Q: Which surface of the target, deoxyribose-phosphate aldolase from Microcystis aeruginosa, does this 73-residue minibinder cover?

Target: MAITDSDLDLAQYIDHSLLIPTATSEQLEAYCQQAEQYRFPTVCVYPAAVKQAVQLLHGKKTLVSTVIGFPAGATTSAVKRYEALEAVDNGAKELDVVINLGWLKDGKSEQLFQEIASICQETGQTVKAILETSQLTDTEKRLAAEICMDAGVSYLKTSTGWFGGATVSDVKFLKEISKGRVGIKASGGIRTLEQAIALIRAGATRLGTSRGVDLVRQQKAAFEE

Starting binder: MRKYLEEAQQIFEAFFADRLSDDQREMAYEFLAEVFEDDNEADYIDFQENMGAYLEEFLEFYEENKEEWRRRR

Predicted structure:
Amino acid sequence: MAITDSDLDLAQYIDHSLLIPTATSEQLEAYCQQAEQYRFPTVCVYPAAVKQAVQLLHGKKTLVSTVIGFPAGATTSAVKRYEALEAVDNGAKELDVVINLGWLKDGKSEQLFQEIASICQETGQTVKAILETSQLTDTEKRLAAEICMDAGVSYLKTSTGWFGGATVSDVKFLKEISKGRVGIKASGGIRTLEQAIALIRAGATRLGTSRGVDLVRQQKAAFEE
Amino acid sequence: MRKYLEEAQQIFEAFFADRLSDDQREMAYEFLAEVFEDDNEADYIDFQENMGAYLEEFLEFYEENKEEWRRRR
């Protein structure tokens, strides 16, 4: 199925992120208002901001997503589990969990599986596994994707943004591996309408970006020409 | 007055300068000037969230443009 610029409801793909360590309540309020105004599926915030974001979005369709073990993925399984459960108690509906990359590179597949599976099972919420694909070989991407899908994730997510961003190649590769069993979230430096559309055409069903409003405005400007 | 561009350049240099050649450092300023053409807060938030992705994009920009840039010097 071909997606054209004019037929695409770009807003429905956007997880609108505010993931800077200096984020203020005023910025959070603005980002929540933007996400509601533009009908983005979520705002994505650090765990400490979840309760406030949920309050700001009370009665609205936009959900709150948060990041777990972010960005390093190297906290212990017990800490990630606690962080995920606390975020859900505070109202988060989606969880972007960074996998343990060292365990993946060491071939510790069982530890990686158990960590992600416990979060999926115990929270009962949508989990997106952040694979950090820019740091992985194709063999490692396949292994991580298969482990996380077996663990029950709803999405495979490319990137934290800290080490590299999404590529069309990686999204296509994850689409091939998953065979449509899970969604694919592309993230990391998505600044232009062209980038966003290319990632969607490659198979992304969510985009992680702090530029959501600008992307929708670029789409509007393109229609007026 | 390009406040956000100047702050982004300082951060980029602070985090990445030891991994960049002198030519790469000079060209990074041109790259960031394009990214921050409108010099607004949203661009700066995106930059701060995705510095690794920006380095990756810059290195591709450098490889694609280094011969032309050297000729202009």
């Amino acid at each position: 199925m071909a997606i054209t610029d004019s037929d695409l409801d770009l807003a429905q793909y956007i997880d609108h992120s505010l993931l800077i360590p200096t984020a203020t309540s005023e910025q959070l309020e603005a980002y929540c208002q933007q996400a509601e105004q533009y009908r983005f599926p979520t705002v994505c915030v650090y765990p400490a901001a979840v309760k406030q974001a949920v309050q700001l979005l009370h009665g609205k369709k936009t959900l709150v997503s948060t990041v777990i073990g972010f960005p390093a993925g190297a906290t212990t399984s017990a800490v990630k589990r606690y962080e995920a459960l606390e975020a859900v108690d505070n109202g988060a509906k989606e969880l972007d969990v960074v996998i343990n990359l060292g365990w993946l590179k060491d071939g510790k597949s069982e530890q990686l599986f158990q960590e992600i599976a416990s979060i999926c099972q115990e929270t009962g919420q949508t989990v997106k596994a952040i694979l950090e694909t820019s740091q992985l070989t194709d063999t490692e991407k396949r292994l991580a994707a298969e482990i996380c899908m077996d663990a029950g994730v709803s999405y495979l997510k490319t990137s934290t943004g800290w080490f590299g961003g999404a590529t069309v190649s990686d999204v296509k590769f994850l689409k091939e591996i998953s065979k449509g069993r899970v969604g694919i979230k592309a993230s990391g430096g998505i600044r232009t309408l062209e980038q966003a559309i290319a990632l969607i055409r490659a198979g992304a069903t969510r985009l992680g970006t702090s530029r959501g409003v600008d992307l929708v405005r670029q789409q509007k400007a393109a229609f007026e020409e | 007055m390009r406040k956000y561009l100047e702050e982004a350049q300082q951060i980029f240099e602070a985090f990445f300068a030891d991994r960049l050649s002198d030519d790469q450092r000079e060209m990074a300023y041109e790259f960031l000037a394009e990214v921050f053409e409108d010099d607004n807060e949203a661009d700066y938030i995106d930059f701060q969230e995705n510095m690794g992705a920006y380095l990756e994009e810059f290195l591709e920009f450098y490889e694609e443009n280094k011969e032309e840039w050297r000729r202009r010097r």

A: Mostly loops. The binder's third helix crosses the target's hydrophobic Leu18, Leu19 and Ile20, glycine-rich stretches around Gly161 and Gly189, and the positively charged Arg191 and Arg211. Every structure and binding effect here is computed, not measured.

Q: Binder Asn50 touches target Gly161 and Gly188 and hydrogen-bonds to Gly189's backbone. Is Asn50Tyr a help, a hindrance or neither?

A: Neither, by prediction. Tyrosine bonds to target Ser17 and Gly208 instead, perhaps an even trade. Only improvements are carried forward, so the starting design remains the current lead.

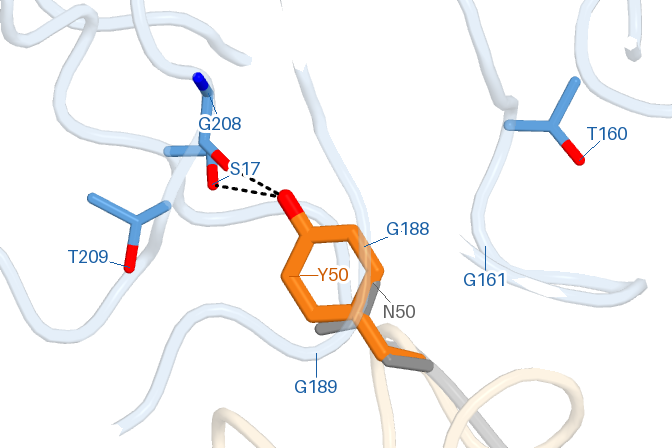
Asn50Tyr, with the old side chain gray, the new one orange, and target residues including Ser17 and Gly208 blue. These views use one predicted model apiece and draw its polar contacts as dashes; a bond that most other predictions lack is treated as absent in the text.

Q: Binder Glu49 contacts target Ser17, Leu18 and Leu19, while Gln10 and Leu59 have no steady contact. Is binding worse after Gln10Glu, Glu49Gln and Leu59Lys?

A: No, it is predicted to be better, and this becomes the current lead. Gln49 bonds to the backbones of target Ser17 and Leu19. An amide can donate hydrogen bonds where a carboxylate cannot, which may help, though no mutation is isolated.

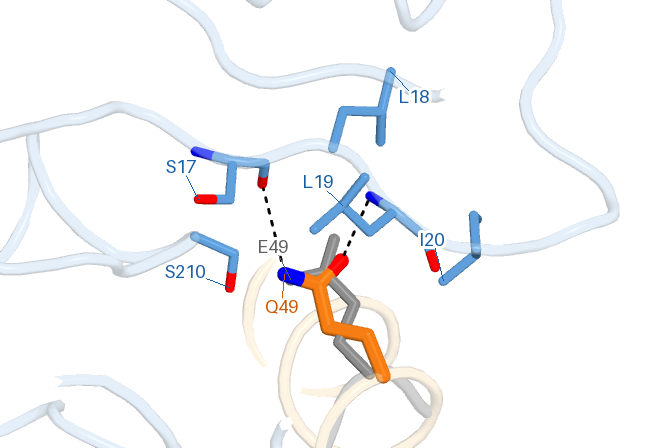
Glu49Gln beside target Ser17, Leu18 and Leu19.

Q: Does binding survive Glu7Lys, away from the target in the first helix?

A: Yes, intact in the model. Lysine makes no steady contact either, which probably explains why the charge reversal is tolerated.

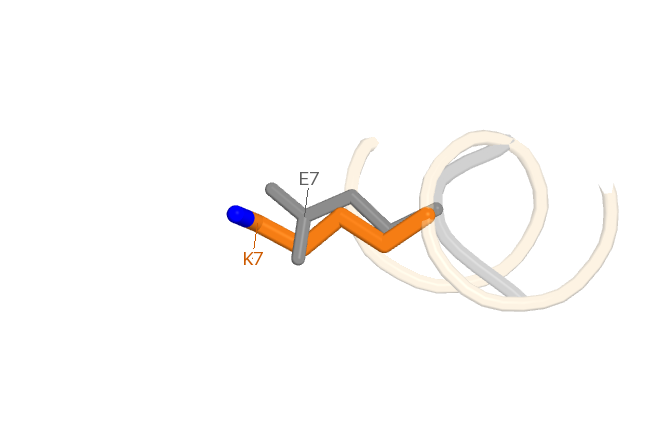
Glu7Lys, with no target residue close enough to draw.

Q: Binder Val35, in the second helix, grazes target Arg191, and Met51 grazes target Gly161. What is your verdict on Val35Tyr with Met51Tyr?

A: A predicted hindrance. Tyr35 reaches both target arginines, while Tyr51 stays peripheral. Binder Ala42, Asn50 and Ala53 lose contacts, so the added bulk may shift the third helix.

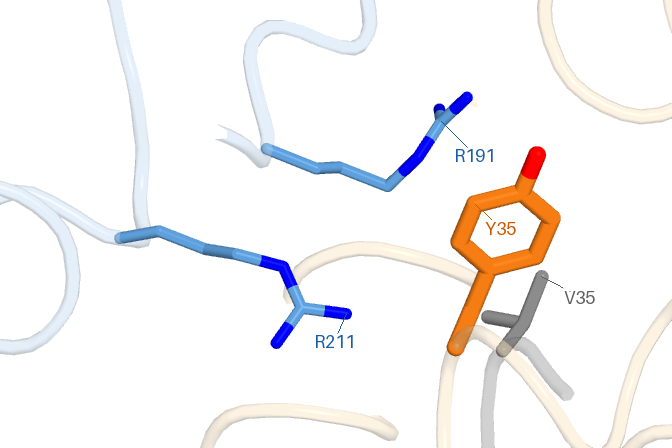
Val35Tyr near target Arg191 and Arg211.

Q: Is the binder worse with Val35Gln alone at that spot?

A: No, it is expected to bind about the same. Gln35 hydrogen-bonds to target Arg191, but binder Glu56 loses its bond to target Gly165, possibly cancelling the gain.

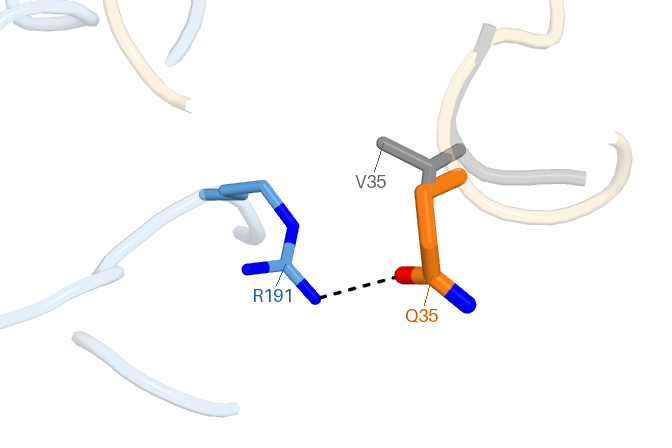
Val35Gln beside target Arg191.

Q: In the current lead, Glu56 has that bond and rests against target Gly164. Does binding survive Val35Ile with Glu56Gln?

A: Yes, and the prediction improves, so both are kept. Ile35 lies against target Arg191, Gln56 retains the Gly165 bond, and binder Glu57 gains one to target Gln195. Fuller packing, a neutral amide beside the backbone, or both may contribute.

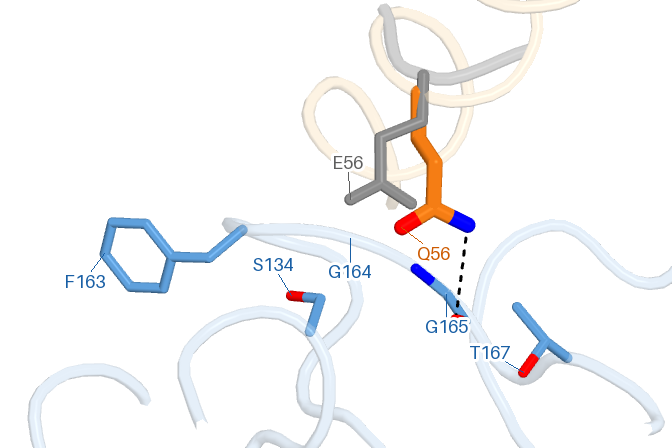
Glu56Gln near target Phe163, Gly164 and Gly165.

Q: Binder Tyr44 has no lasting target contact. Does Tyr44Met help or hinder?

A: It hinders predicted binding. Methionine makes no contact either, but binder Gln48 loses touch with target Ile20. The ring may help position the third helix.

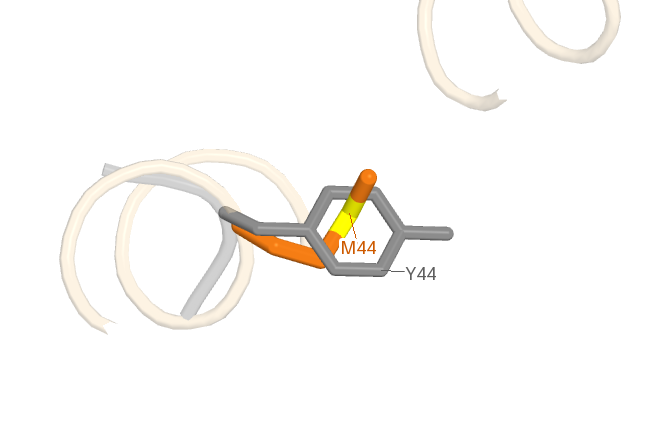
Tyr44Met, with no target residue nearby.

Q: Binder Ile45 sits against target Leu18 and Ile20, Gln48 against Ile20, and Gln49 holds that loop's backbone. Is binding worse after Ile45Ala, Gln48Phe and Gln49Glu?

A: Yes, far worse by prediction. The binder cannot be placed reliably, so its new contacts are unknown. Disturbing three neighbours on one target loop may simply be too much.

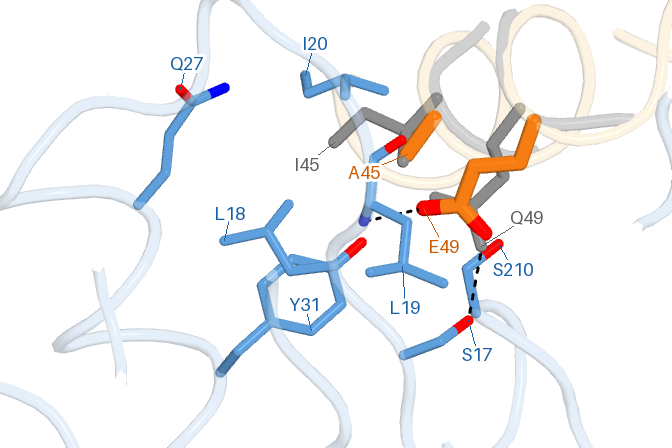
Gln49Glu and Ile45Ala with target Ser17, Leu18, Leu19 and Ile20.

Q: Binder Ala42 leans on target Arg211, and Tyr54 on target Arg191. Does binding survive Ala42Glu and Tyr54Leu, plus the peripheral Met51Ala?

A: No, modelled binding weakens greatly. Glu42 forms a salt bridge with target Arg217 but approaches the negative Asp214, Leu54 scarcely reaches Arg191, and Ala51 stays marginal. Bonds to target Ser210, Gly189 and Gln195 disappear. Repulsion and lost packing are both plausible causes.

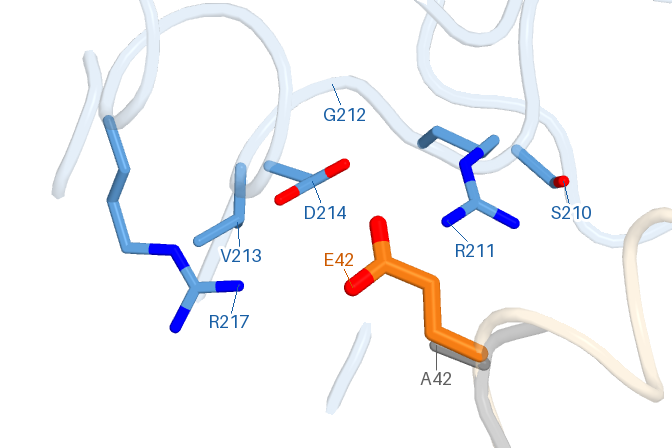
Ala42Glu among target Arg211, Asp214 and Arg217.

Q: What is your verdict on Ala42Ser with Ile45Asn, at those contacts with target Arg211 and the hydrophobic patch?

A: Neither help nor hindrance, as computed. Ser42 only brushes Arg211, and Asn45 keeps target Ile20 but loses Leu18. The thinner contacts don't explain why the prediction holds.

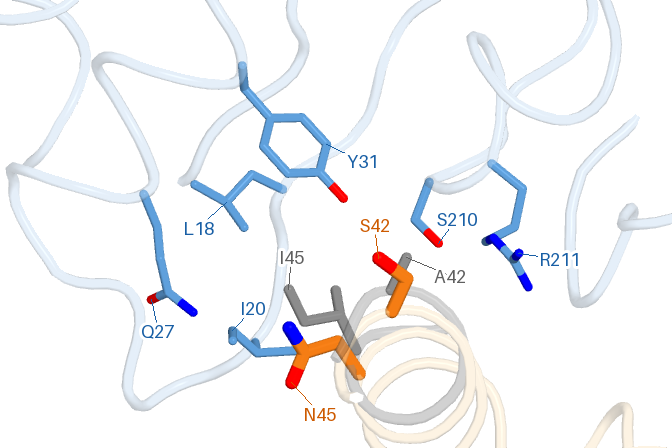
Ile45Asn and Ala42Ser near target Leu18, Ile20 and Arg211.

Q: Binder Asp43 and Glu57 form salt bridges with target Arg211 and Arg191, respectively. Is binding worse after Asp43Lys, Met51Ser and Glu57Ile?

A: Yes, it is predicted to be worse. Ser51 remains at the edge, both bridges vanish, and Lys43 puts positive charge beside Arg211. Poorer charge pairing is the likely reason.

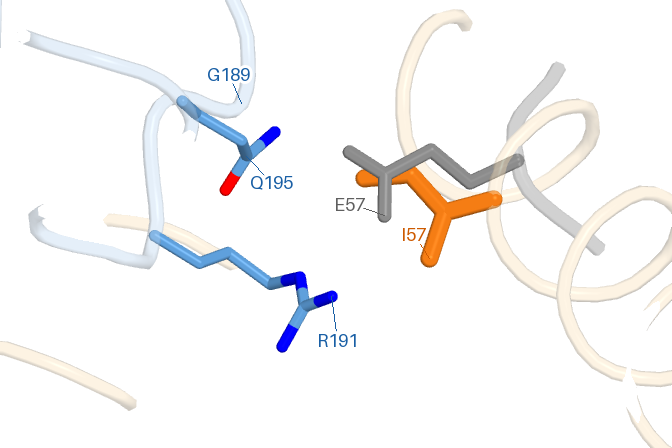
Glu57Ile near target Arg191 and Gln195.

Q: Does binding survive Met51Leu, at that glancing contact with target Gly161?

A: Yes, it is expected to stay intact. Leucine also just skims Gly161, so there is probably little to gain or lose.

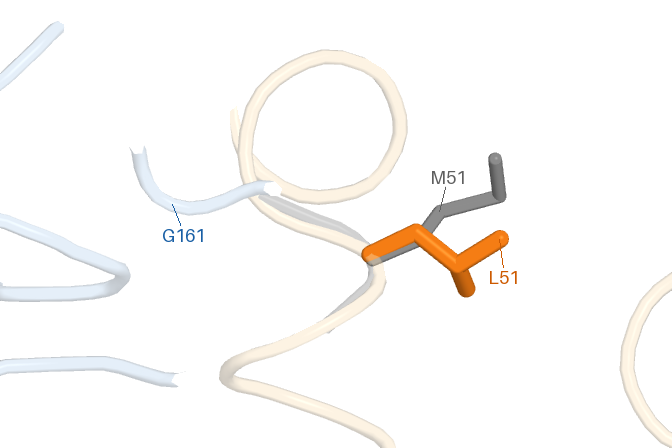
Met51Leu beside target Gly161.

Q: Binder Ala17, in the first helix, has no steady target contact. Is Ala17Gly a help or a hindrance?

A: A predicted help, and it joins the current lead. Glycine makes no contact itself. Binder Gln56 gains target Gly164, while Tyr54 loses target Arg191 and Glu57 loses target Gln195. These shifts don't explain the improvement.

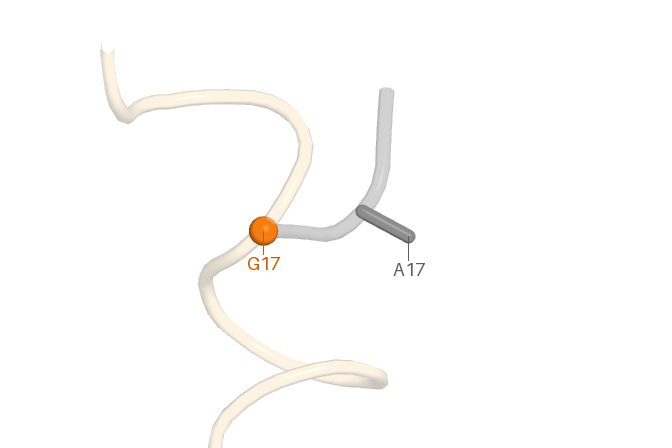
Ala17Gly, with no target residue in range.

Q: Binder Asn50 now lies against target Gly188 and Gly189, bonding to the latter. Is binding worse after Asn50Ser?

A: No, about the same in the model. Serine keeps the backbone bond, suggesting that a smaller polar group suffices.

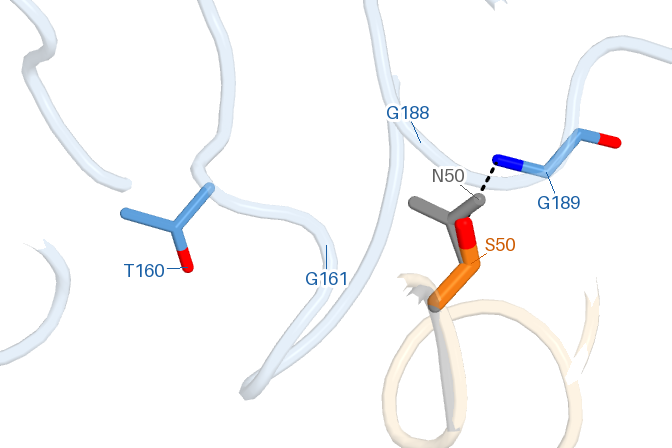
Asn50Ser near target Gly188 and Gly189.

Q: Binder Asp46 bonds to target Ser210 and touches Arg211, while Ile35 meets target Arg191. Does binding survive Ile35Gln with Asp46Gln?

A: No, it is predicted to weaken. Gln35 bonds to Arg191, and Gln46 adds backbone bonds to target Ile190 and Ser210. These may not repay the loss of hydrophobic packing or of negative charge near the arginines.

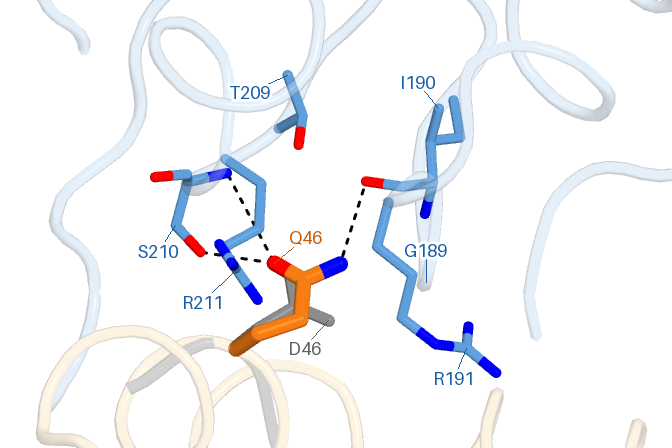
Asp46Gln among target Ile190, Arg191, Ser210 and Arg211.

Q: And your verdict on Ile35Leu alone, against the same target Arg191?

A: A hindrance, by prediction. Leucine still touches Arg191, so the contacts offer no clear cause. Isoleucine's branching near the backbone may fit better.

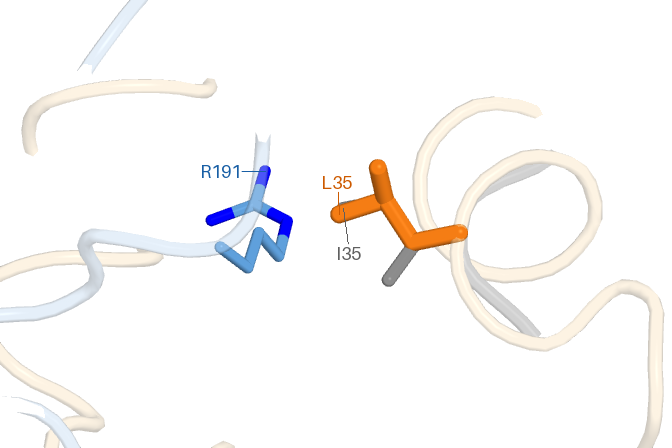
Ile35Leu beside target Arg191.

Q: Binder Met51 still grazes target Gly161. Is the current lead, now carrying Gly17, worse after Met51Leu?

A: No, computed binding is about the same. Leucine only brushes target Gly161 and Trp162, again suggesting a peripheral role.

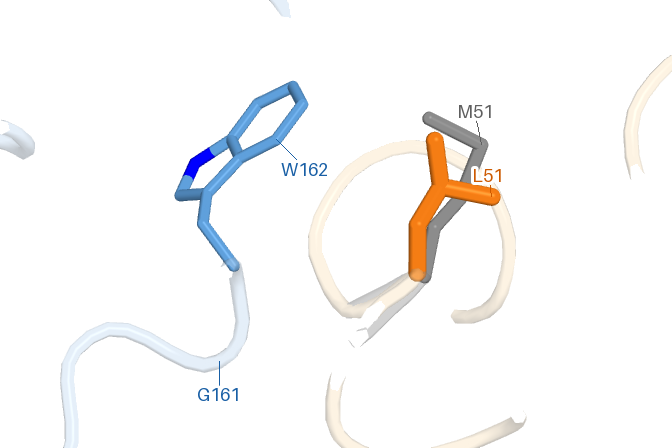
Met51Leu near target Gly161 and Trp162.

Q: Binder Gln9 and Phe15 lack steady target contacts. Does binding survive Gln9Phe with Phe15Gln?

A: Yes, intact as modelled, probably because both new side chains also stay off the interface.

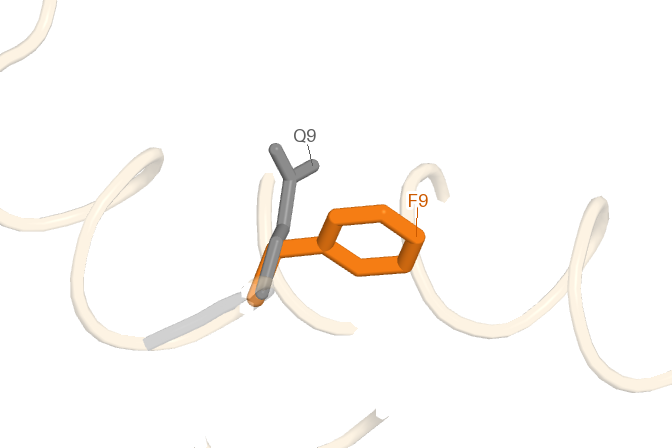
Gln9Phe, with no target residue close by.

Q: Binder Ala42 touches target Arg211, and Gln49 bonds to the backbones of target Ser17 and Leu19. Does a trial of Ala42Gln with Gln49Phe help or hinder?

A: It is a large predicted hindrance. Gln42 bonds to target Tyr31 and Ser210. Phe49 lies against the loop but loses the backbone bonds, and binder Ile45 and Gln48 lose contacts there. The missing bonds or extra bulk at either position could be responsible.

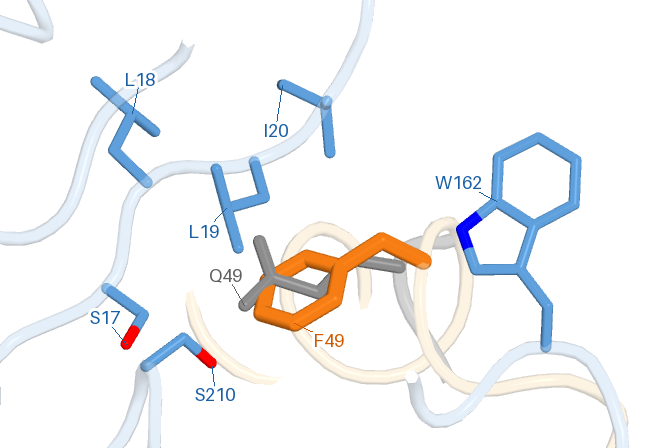
Gln49Phe among target Ser17, Leu19, Ile20 and Ser210.

Q: Which design comes out best overall?

A: The one carrying Gln10Glu, Ala17Gly, Val35Ile, Glu49Gln, Glu56Gln and Leu59Lys: MRKYLEEAQEIFEAFFGDRLSDDQREMAYEFLAEIFEDDNEADYIDFQQNMGAYLQEFKEFYEENKEEWRRRR

It is predicted to bind far better than the start, with moderate confidence in the interface.

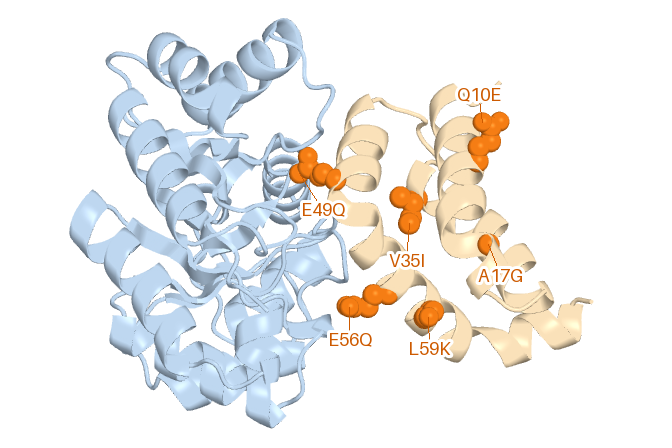
The final complex, with the target pale blue, the binder pale orange and changed side chains as orange spheres.

Q: What does this target want from a binder?

A: The predictions favor a helix that hydrogen-bonds to the target's loop backbones: binder Gln49 to Ser17 and Leu19, Asn50 or serine to Gly189, Gly52 and Ala53 to Gly161, and Gln56 to Gly165. They favor acidic side chains at binder positions 43, 46 and 57 near the target's arginines, and isoleucine over leucine at 35. Binder Ile45 and Gln48 cover the hydrophobic patch, though 45 can accept asparagine. Away from direct contact, binder Tyr44 and Gly17 are preferred.

They disfavor positive charge beside target Arg211, long side chains at binder position 42, and giving up the amide at 49, although each of those warnings rests on trials with several mutations at once.